The nanobody covers a surface of a Burkholderiaceae acyl-homoserine-lactone synthase where an exposed β-strand runs between helices. Its CDR3 pairs with that strand and reaches nearby hydrophobic side chains, while CDR2 and the framework lie against a flanking helix. All structures and binding outcomes here come from computation, not experiment.

Target sequence: MKAVSGSRASFEPALLAQLGRFRHGVFVKHLKWDLPMVSANDEFEWDEFDRADAVYVVLRSRDGDVRACARLLATTAPCLMHKLLPDAQPEAPDPRVWELSRVAVAQRAAAEAGDGRDAMQTLLAAVIEAARARGISRLIGVAAPAMMRLYRKKGFRLVPEGKAFVLAGESLMRFSLYVFDGRAAERARLAG

Starting nanobody: EVQLVESGGGVVQPGGSLRLSCAASGSFSSNRIMAWYRQAPGKQRELVALINSAGTTKSADSVKGRFTISRVNAKDTVYLQMNSLRPEDTALYYCYMLQRGLFDSMEYWGQGTLVTVSS

In silico complex, binder last:
Amino acid sequence: MKAVSGSRASFEPALLAQLGRFRHGVFVKHLKWDLPMVSANDEFEWDEFDRADAVYVVLRSRDGDVRACARLLATTAPCLMHKLLPDAQPEAPDPRVWELSRVAVAQRAAAEAGDGRDAMQTLLAAVIEAARARGISRLIGVAAPAMMRLYRKKGFRLVPEGKAFVLAGESLMRFSLYVFDGRAAERARLAG
Amino acid sequence: EVQLVESGGGVVQPGGSLRLSCAASGSFSSNRIMAWYRQAPGKQRELVALINSAGTTKSADSVKGRFTISRVNAKDTVYLQMNSLRPEDTALYYCYMLQRGLFDSMEYWGQGTLVTVSS
Repeated sequence: MKAVSGSRASFEPALLAQLGRFRHGVFVKHLKWDLPMVSANDEFEWDEFDRADAVYVVLRSRDGDVRACARLLATTAPCLMHKLLPDAQPEAPDPRVWELSRVAVAQRAAAEAGDGRDAMQTLLAAVIEAARARGISRLIGVAAPAMMRLYRKKGFRLVPEGKAFVLAGESLMRFSLYVFDGRAAERARLAG
Repeated sequence: EVQLVESGGGVVQPGGSLRLSCAASGSFSSNRIMAWYRQAPGKQRELVALINSAGTTKSADSVKGRFTISRVNAKDTVYLQMNSLRPEDTALYYCYMLQRGLFDSMEYWGQGTLVTVSS
């Protein structure tokens, strides 16, 4: 799998379209079958936070298919977390703190047979590298406790922030993911 | 981590029937969508049938009336009953689970089970 990262403004248009369709498939498409009010005309999934300076990290298979994605948003502007959790807004913006959201992985049973790499682990390593390249020190987000355990099992320093809570029927926790020089590169050297 | 294991594929003559089974294991939420997809040679993977957490089902127009998705006692196993099979139903059939959340989403695919409809 190959990682590509960059701002929305700099993303190659064909790849951006692939990303939008991938996000639609994992966040919206099956609502169309479940909820009659979901628009049939949507091809892509974008929200109000998919602005020009949003940073995407995308994993592609050898065949060019999108297999995973993540979005990084500067917390100096509005983020999804701020909209859904207004009480969690920081009093002072910090340009070194960004939000991680729209994390999605298409986990395959025969995960590229000869590749040997885990899609979630590869995604999070690429997220760390993209964050480091931008001077980001900490990524904040929200995830289910099971997802947080998965991130930690993959070796990423993810710290819960506060208590678990329920939102729209989901049990969730806020987290911080710390960006450290060389951590992903050290793991790659040890694996290689 | 979730694993999906399909079974029940095979070779069958036109007009025949098969029942595919998908067993899900691992840690996953009760609020999930399960589905069957298929991919014929040279074609894109397509959604065949879907069942949501409430038990509501839907099928693609191409298989409506012939294929039925079901789940036993809200268990981690889903079935695809395939009747009146046609040569164009020949494909690799994949079990699919989607755990869609507000902030993240995980989709899981089985390895596929081959269905061949030929005389």

Numbering is sequential along each chain, with no antibody scheme. Edits are always in the nanobody, and each design is compared with the parent sequence, the best one so far.

## Design 1

K58D+G101H reduces predicted binding. In CDR2, the shorter aspartate still lies against target W33 but loses the lysine's hydrogen bond to its backbone. In CDR3, the histidine reaches target A144, whereas glycine made little contact. Either edit could be responsible, and neither is kept.

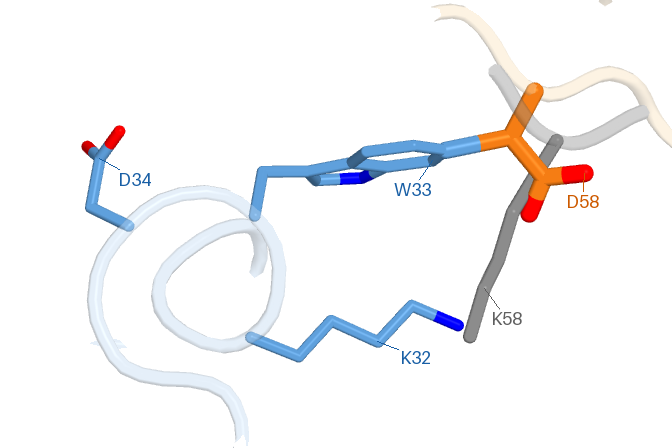
K58D beside target K32, W33 and D34, with the old side chain gray, the new one orange and target residues blue. In every panel, a dashed line is a polar contact in that particular model; some don't hold up in repeat predictions, and the text doesn't count them.

## Design 2

With D104N, predicted binding is essentially unchanged. This CDR3 residue stays against target V103, and the amide adds hydrogen bonds to the backbone of target V103 and V142. The negative charge seems dispensable, but the new bonds bring no evident gain, so the aspartate stays.

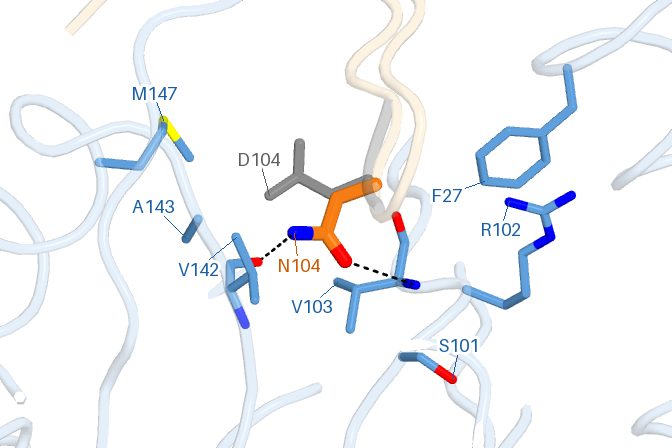
D104N among target F27, V103, V142, A143 and M147.

## Design 3

G101M+E107V is predicted to weaken binding greatly. In the parent sequence, CDR3 residue E107 rests on target V26 and A106 and pairs its backbone with target V105 and Q107. The variant cannot be placed reliably, so there are no new contacts to explain the loss. Both edits are dropped.

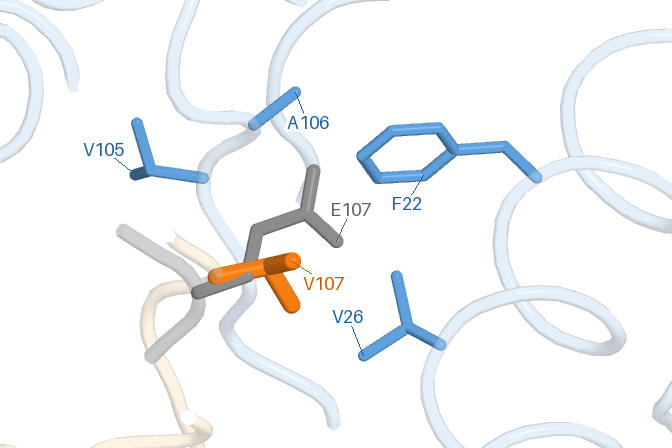
E107V near target F22, V26, V105 and A106.

## Design 4

For L102G+F103W, predicted binding falls sharply. Nanobody L102 normally lies on target L167 and E170, while F103 nestles among target L80, L84, V142 and L172. No dependable pose emerges. Removing one hydrophobic side chain while enlarging its neighbour may spoil the fit of CDR3, and the pair is discarded.

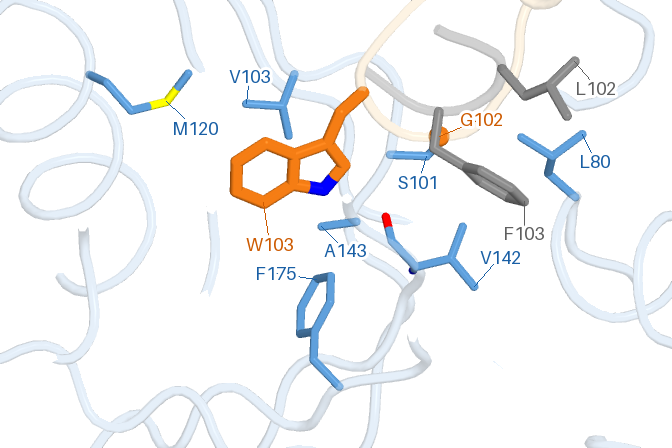
L102G+F103W with target L80, V103, M120, V142 and F175.

## Design 5

Predicted binding is reduced by I33T+L50I. In CDR1, threonine trades the isoleucine's contact with target H30 for a hydrogen bond to target D34. In CDR2, isoleucine touches target H30 and W33 as leucine did. Poorer nonpolar packing on this helix is a possible cause, and the parent sequence stands.

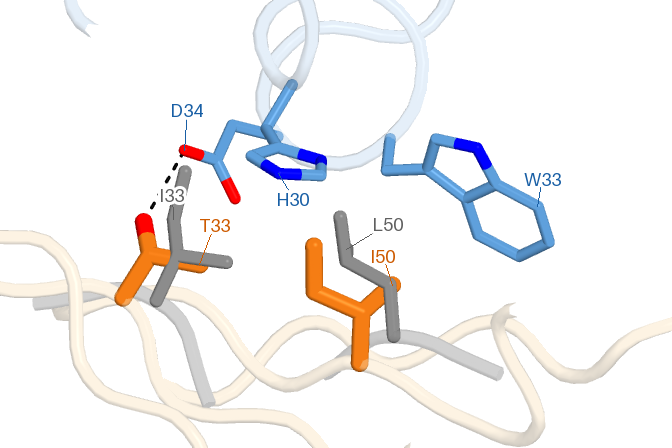
I33T+L50I facing target H30, W33 and D34.

## Design 6

G101T+L102I is predicted to strengthen binding. Threonine now rests against target E170, which glycine only grazed. Residue 102 shifts from target L167 and E170 to L80 and L84, keeping its backbone hydrogen bond to target R102, and nanobody F103 picks up target L167. Elsewhere, nanobody S27 gains a hydrogen bond to target R149, while K58 loses its bond to target W33.

The branched isoleucine may suit the leucine patch better, although the two edits cannot be credited separately. Both enter the parent sequence.

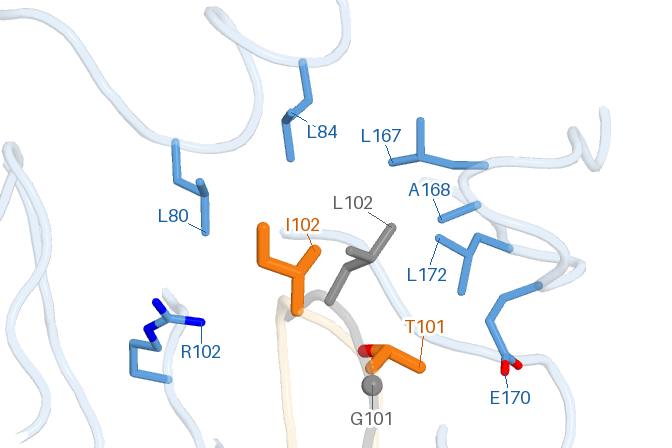
G101T+L102I with target L80, L84, R102, L167 and E170.

## Design 7

S27N+L98F greatly reduces predicted binding. It replaces the CDR1 serine bonded to target R149 and a CDR3 leucine that only brushes target V26 and H30. With no trustworthy model of the new complex, the cause remains unclear. Neither edit is retained.

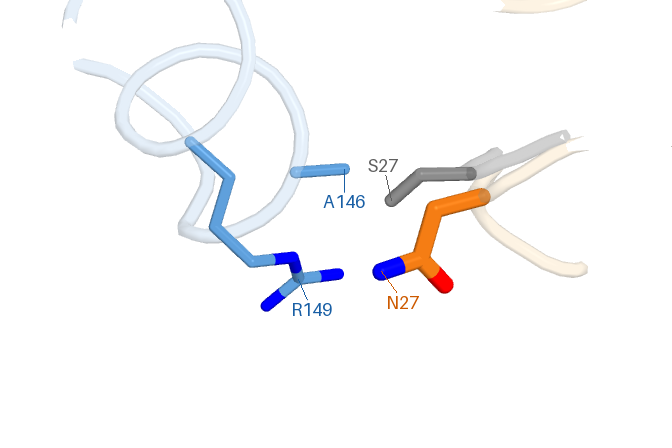
S27N near target A146 and R149, with the variant laid onto the earlier design's pose.

## Design 8

N31H+E107S is predicted to weaken binding substantially. In CDR1, N31 packs against target E170 and hydrogen-bonds to it, whereas histidine scarcely reaches it. Serine 107 preserves the strand pairing but loses contact with target A106. Side chains therefore seem to matter beyond the backbone pairing, and both edits are set aside.

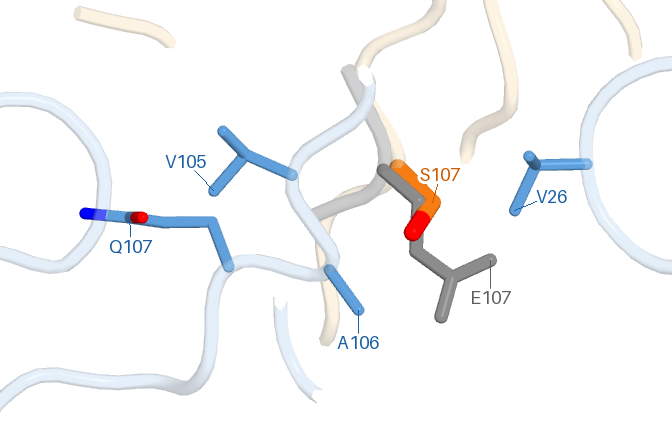
E107S alongside target V26, V105, A106 and Q107.

## Design 9

M106F leaves predicted binding about the same. The CDR3 methionine lies among target V105, M120, M147 and L150, and the ring keeps most of this, exchanging L150 for V103. The bond from nanobody S27 to target R149 disappears. This greasy hollow appears to accept either large hydrophobe, and methionine stays.

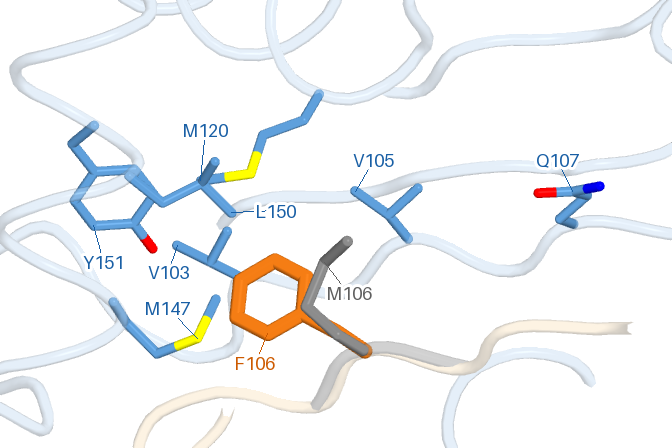
M106F among target V103, V105, M120, M147 and L150.

## Design 10

Predicted binding is effectively unchanged by S59R. Serine and arginine alike make only glancing contact with target W33, so this CDR2 position is probably too peripheral for the added length and charge to matter. The edit is not adopted.

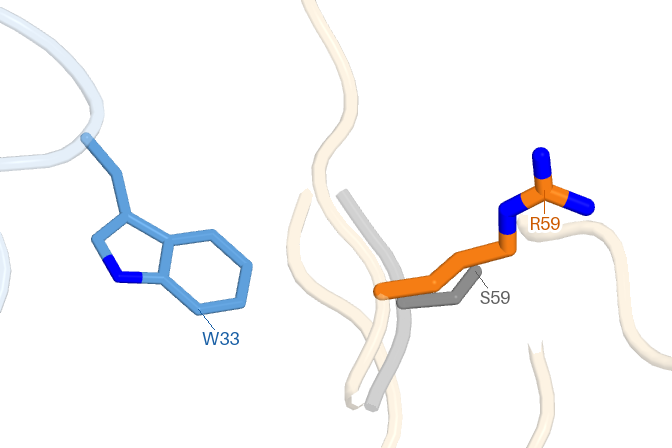
S59R near target W33.

## Design 11

N52I is predicted to weaken binding. The CDR2 asparagine hydrogen-bonds to target D34, while isoleucine can only sit against it, plausibly leaving the carboxylate short of a polar partner. Nanobody E107 and Y108 also lose contacts with target Q107. The asparagine is kept.

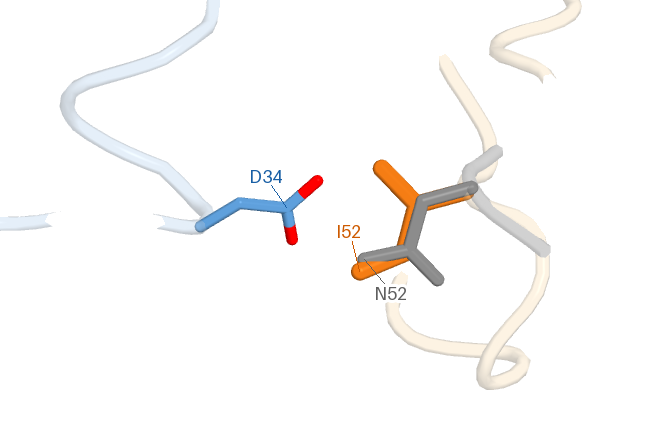
N52I next to target D34.

## Design 12

With Y96S+D104W, predicted binding is reduced. At the base of CDR3, serine gives up the tyrosine's packing on target H30. Tryptophan keeps target V103 and M147 and extends to M120, A143 and F175. The extra contact may fail to offset the lost tyrosine, or the indole may itself fit poorly. Neither edit goes forward.

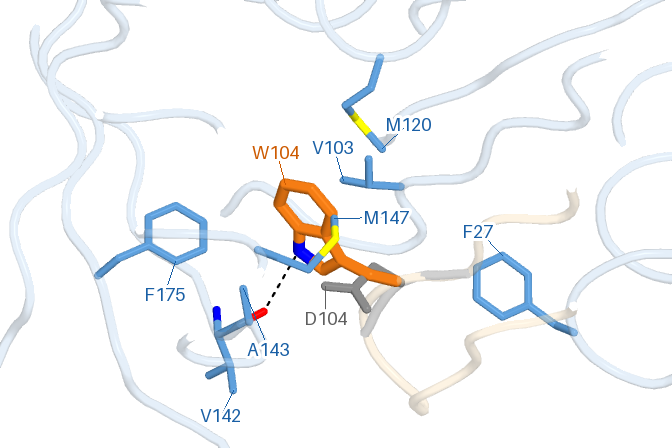
D104W among target V103, M120, A143, M147 and F175.

## Design 13

S27Y+Y96L also lowers predicted binding. Tyrosine 27 swaps the hydrogen bond to target R149 for packing on target L150. Leucine 96 hardly reaches target H30, and nanobody L47 and L50 lose contact with it too. Together with design 12, this suggests that the histidine favors an aromatic neighbour, though Y96 is never changed alone. The parent sequence stands.

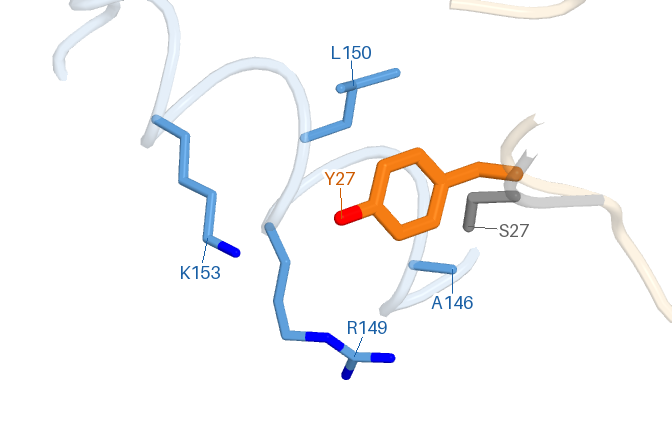
S27Y near target A146, R149, L150 and K153.

## Design 14

S105A improves predicted binding. Alanine gives up the serine's hydrogen bond to the backbone of target V26, but keeps the packing on target V26 and F27 and the strand pairing with target V103 and V105. Nanobody Y37 gains a hydrogen bond to target K29, and L98 regains target H30. A methyl group probably suits this snug, nonpolar spot better than a hydroxyl. The edit joins the parent sequence.

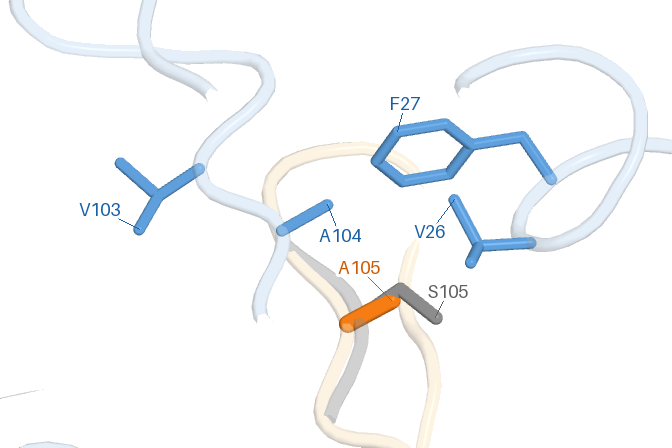
S105A against target V26, F27, V103 and A104.

## Design 15

N31Q+A105L is predicted to weaken binding severely, and no reliable pose is found. Leucine may be too large for the space alanine occupies between the strand and target V26 and F27. Lengthening nanobody N31 could also upset its hydrogen bond to target E170. Both edits are dropped.

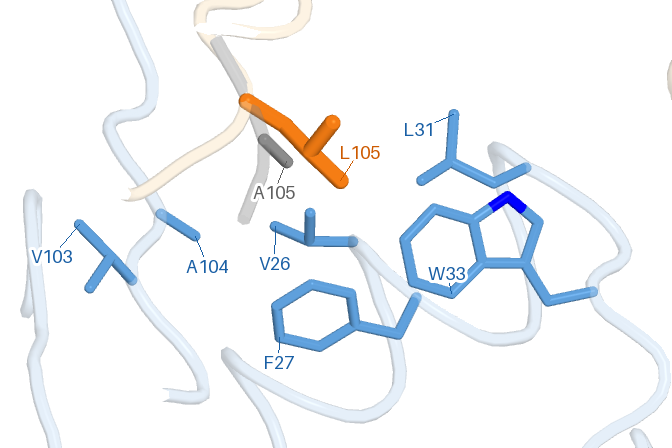
A105L amid target V26, F27, L31, W33 and V103.

## Design 16

T101N+D104S reduces predicted binding. Asparagine hydrogen-bonds to target E170 in place of the threonine's packing, and serine keeps target V103 but loses M147. Nanobody M106 also loses target L150, while R100 gains hydrogen bonds to the backbone of the helix around target F27. These polar gains apparently do not repay the lost packing, and neither edit is kept.

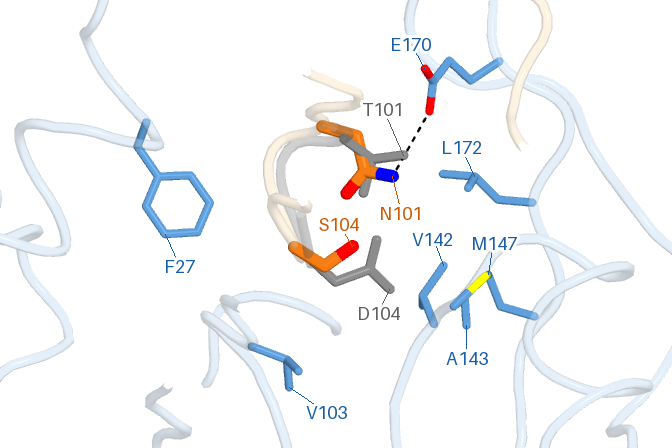
T101N+D104S with target V103, V142, M147, E170 and L172.

## What this target wants

The best sequence is design 14, carrying G101T+L102I+S105A. Its predicted binding is much improved over the start, and the interface is modelled with moderate confidence.

Final nanobody: EVQLVESGGGVVQPGGSLRLSCAASGSFSSNRIMAWYRQAPGKQRELVALINSAGTTKSADSVKGRFTISRVNAKDTVYLQMNSLRPEDTALYYCYMLQRTIFDAMEYWGQGTLVTVSS

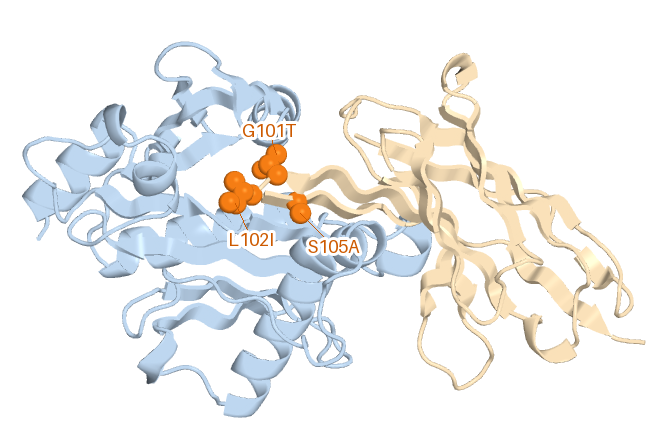
The final complex, with the target pale blue, the nanobody pale orange and the side chains that differ from the start as orange spheres.

The predictions favor a CDR3 whose backbone, from residues 102 to 107, pairs with the target from R102 to Q107 while its side chains fill the hydrophobic surface on either side. Threonine 101 with isoleucine 102 is the best combination tried, and I102 and F103 together cover target L80 and L84. Position 104 accepts aspartate or asparagine, 105 prefers a small nonpolar alanine against target V26 and F27, and 106 takes methionine or phenylalanine near target M120 and M147.

Around that core, the models favor a hydrogen-bond donor at nanobody position 52 for target D34. Less certainly, since they are only changed in pairs, they favor keeping N31 on target E170, Y96 on target H30 and E107 on target A106. They argue against a hydrophobe at 52 and, more tentatively, against bulk at 105 or stripping 102 while enlarging 103. Extra hydrogen bonds alone are a poor guide here, since predicted binding can stay level or fall as they appear, and can rise when one is given up.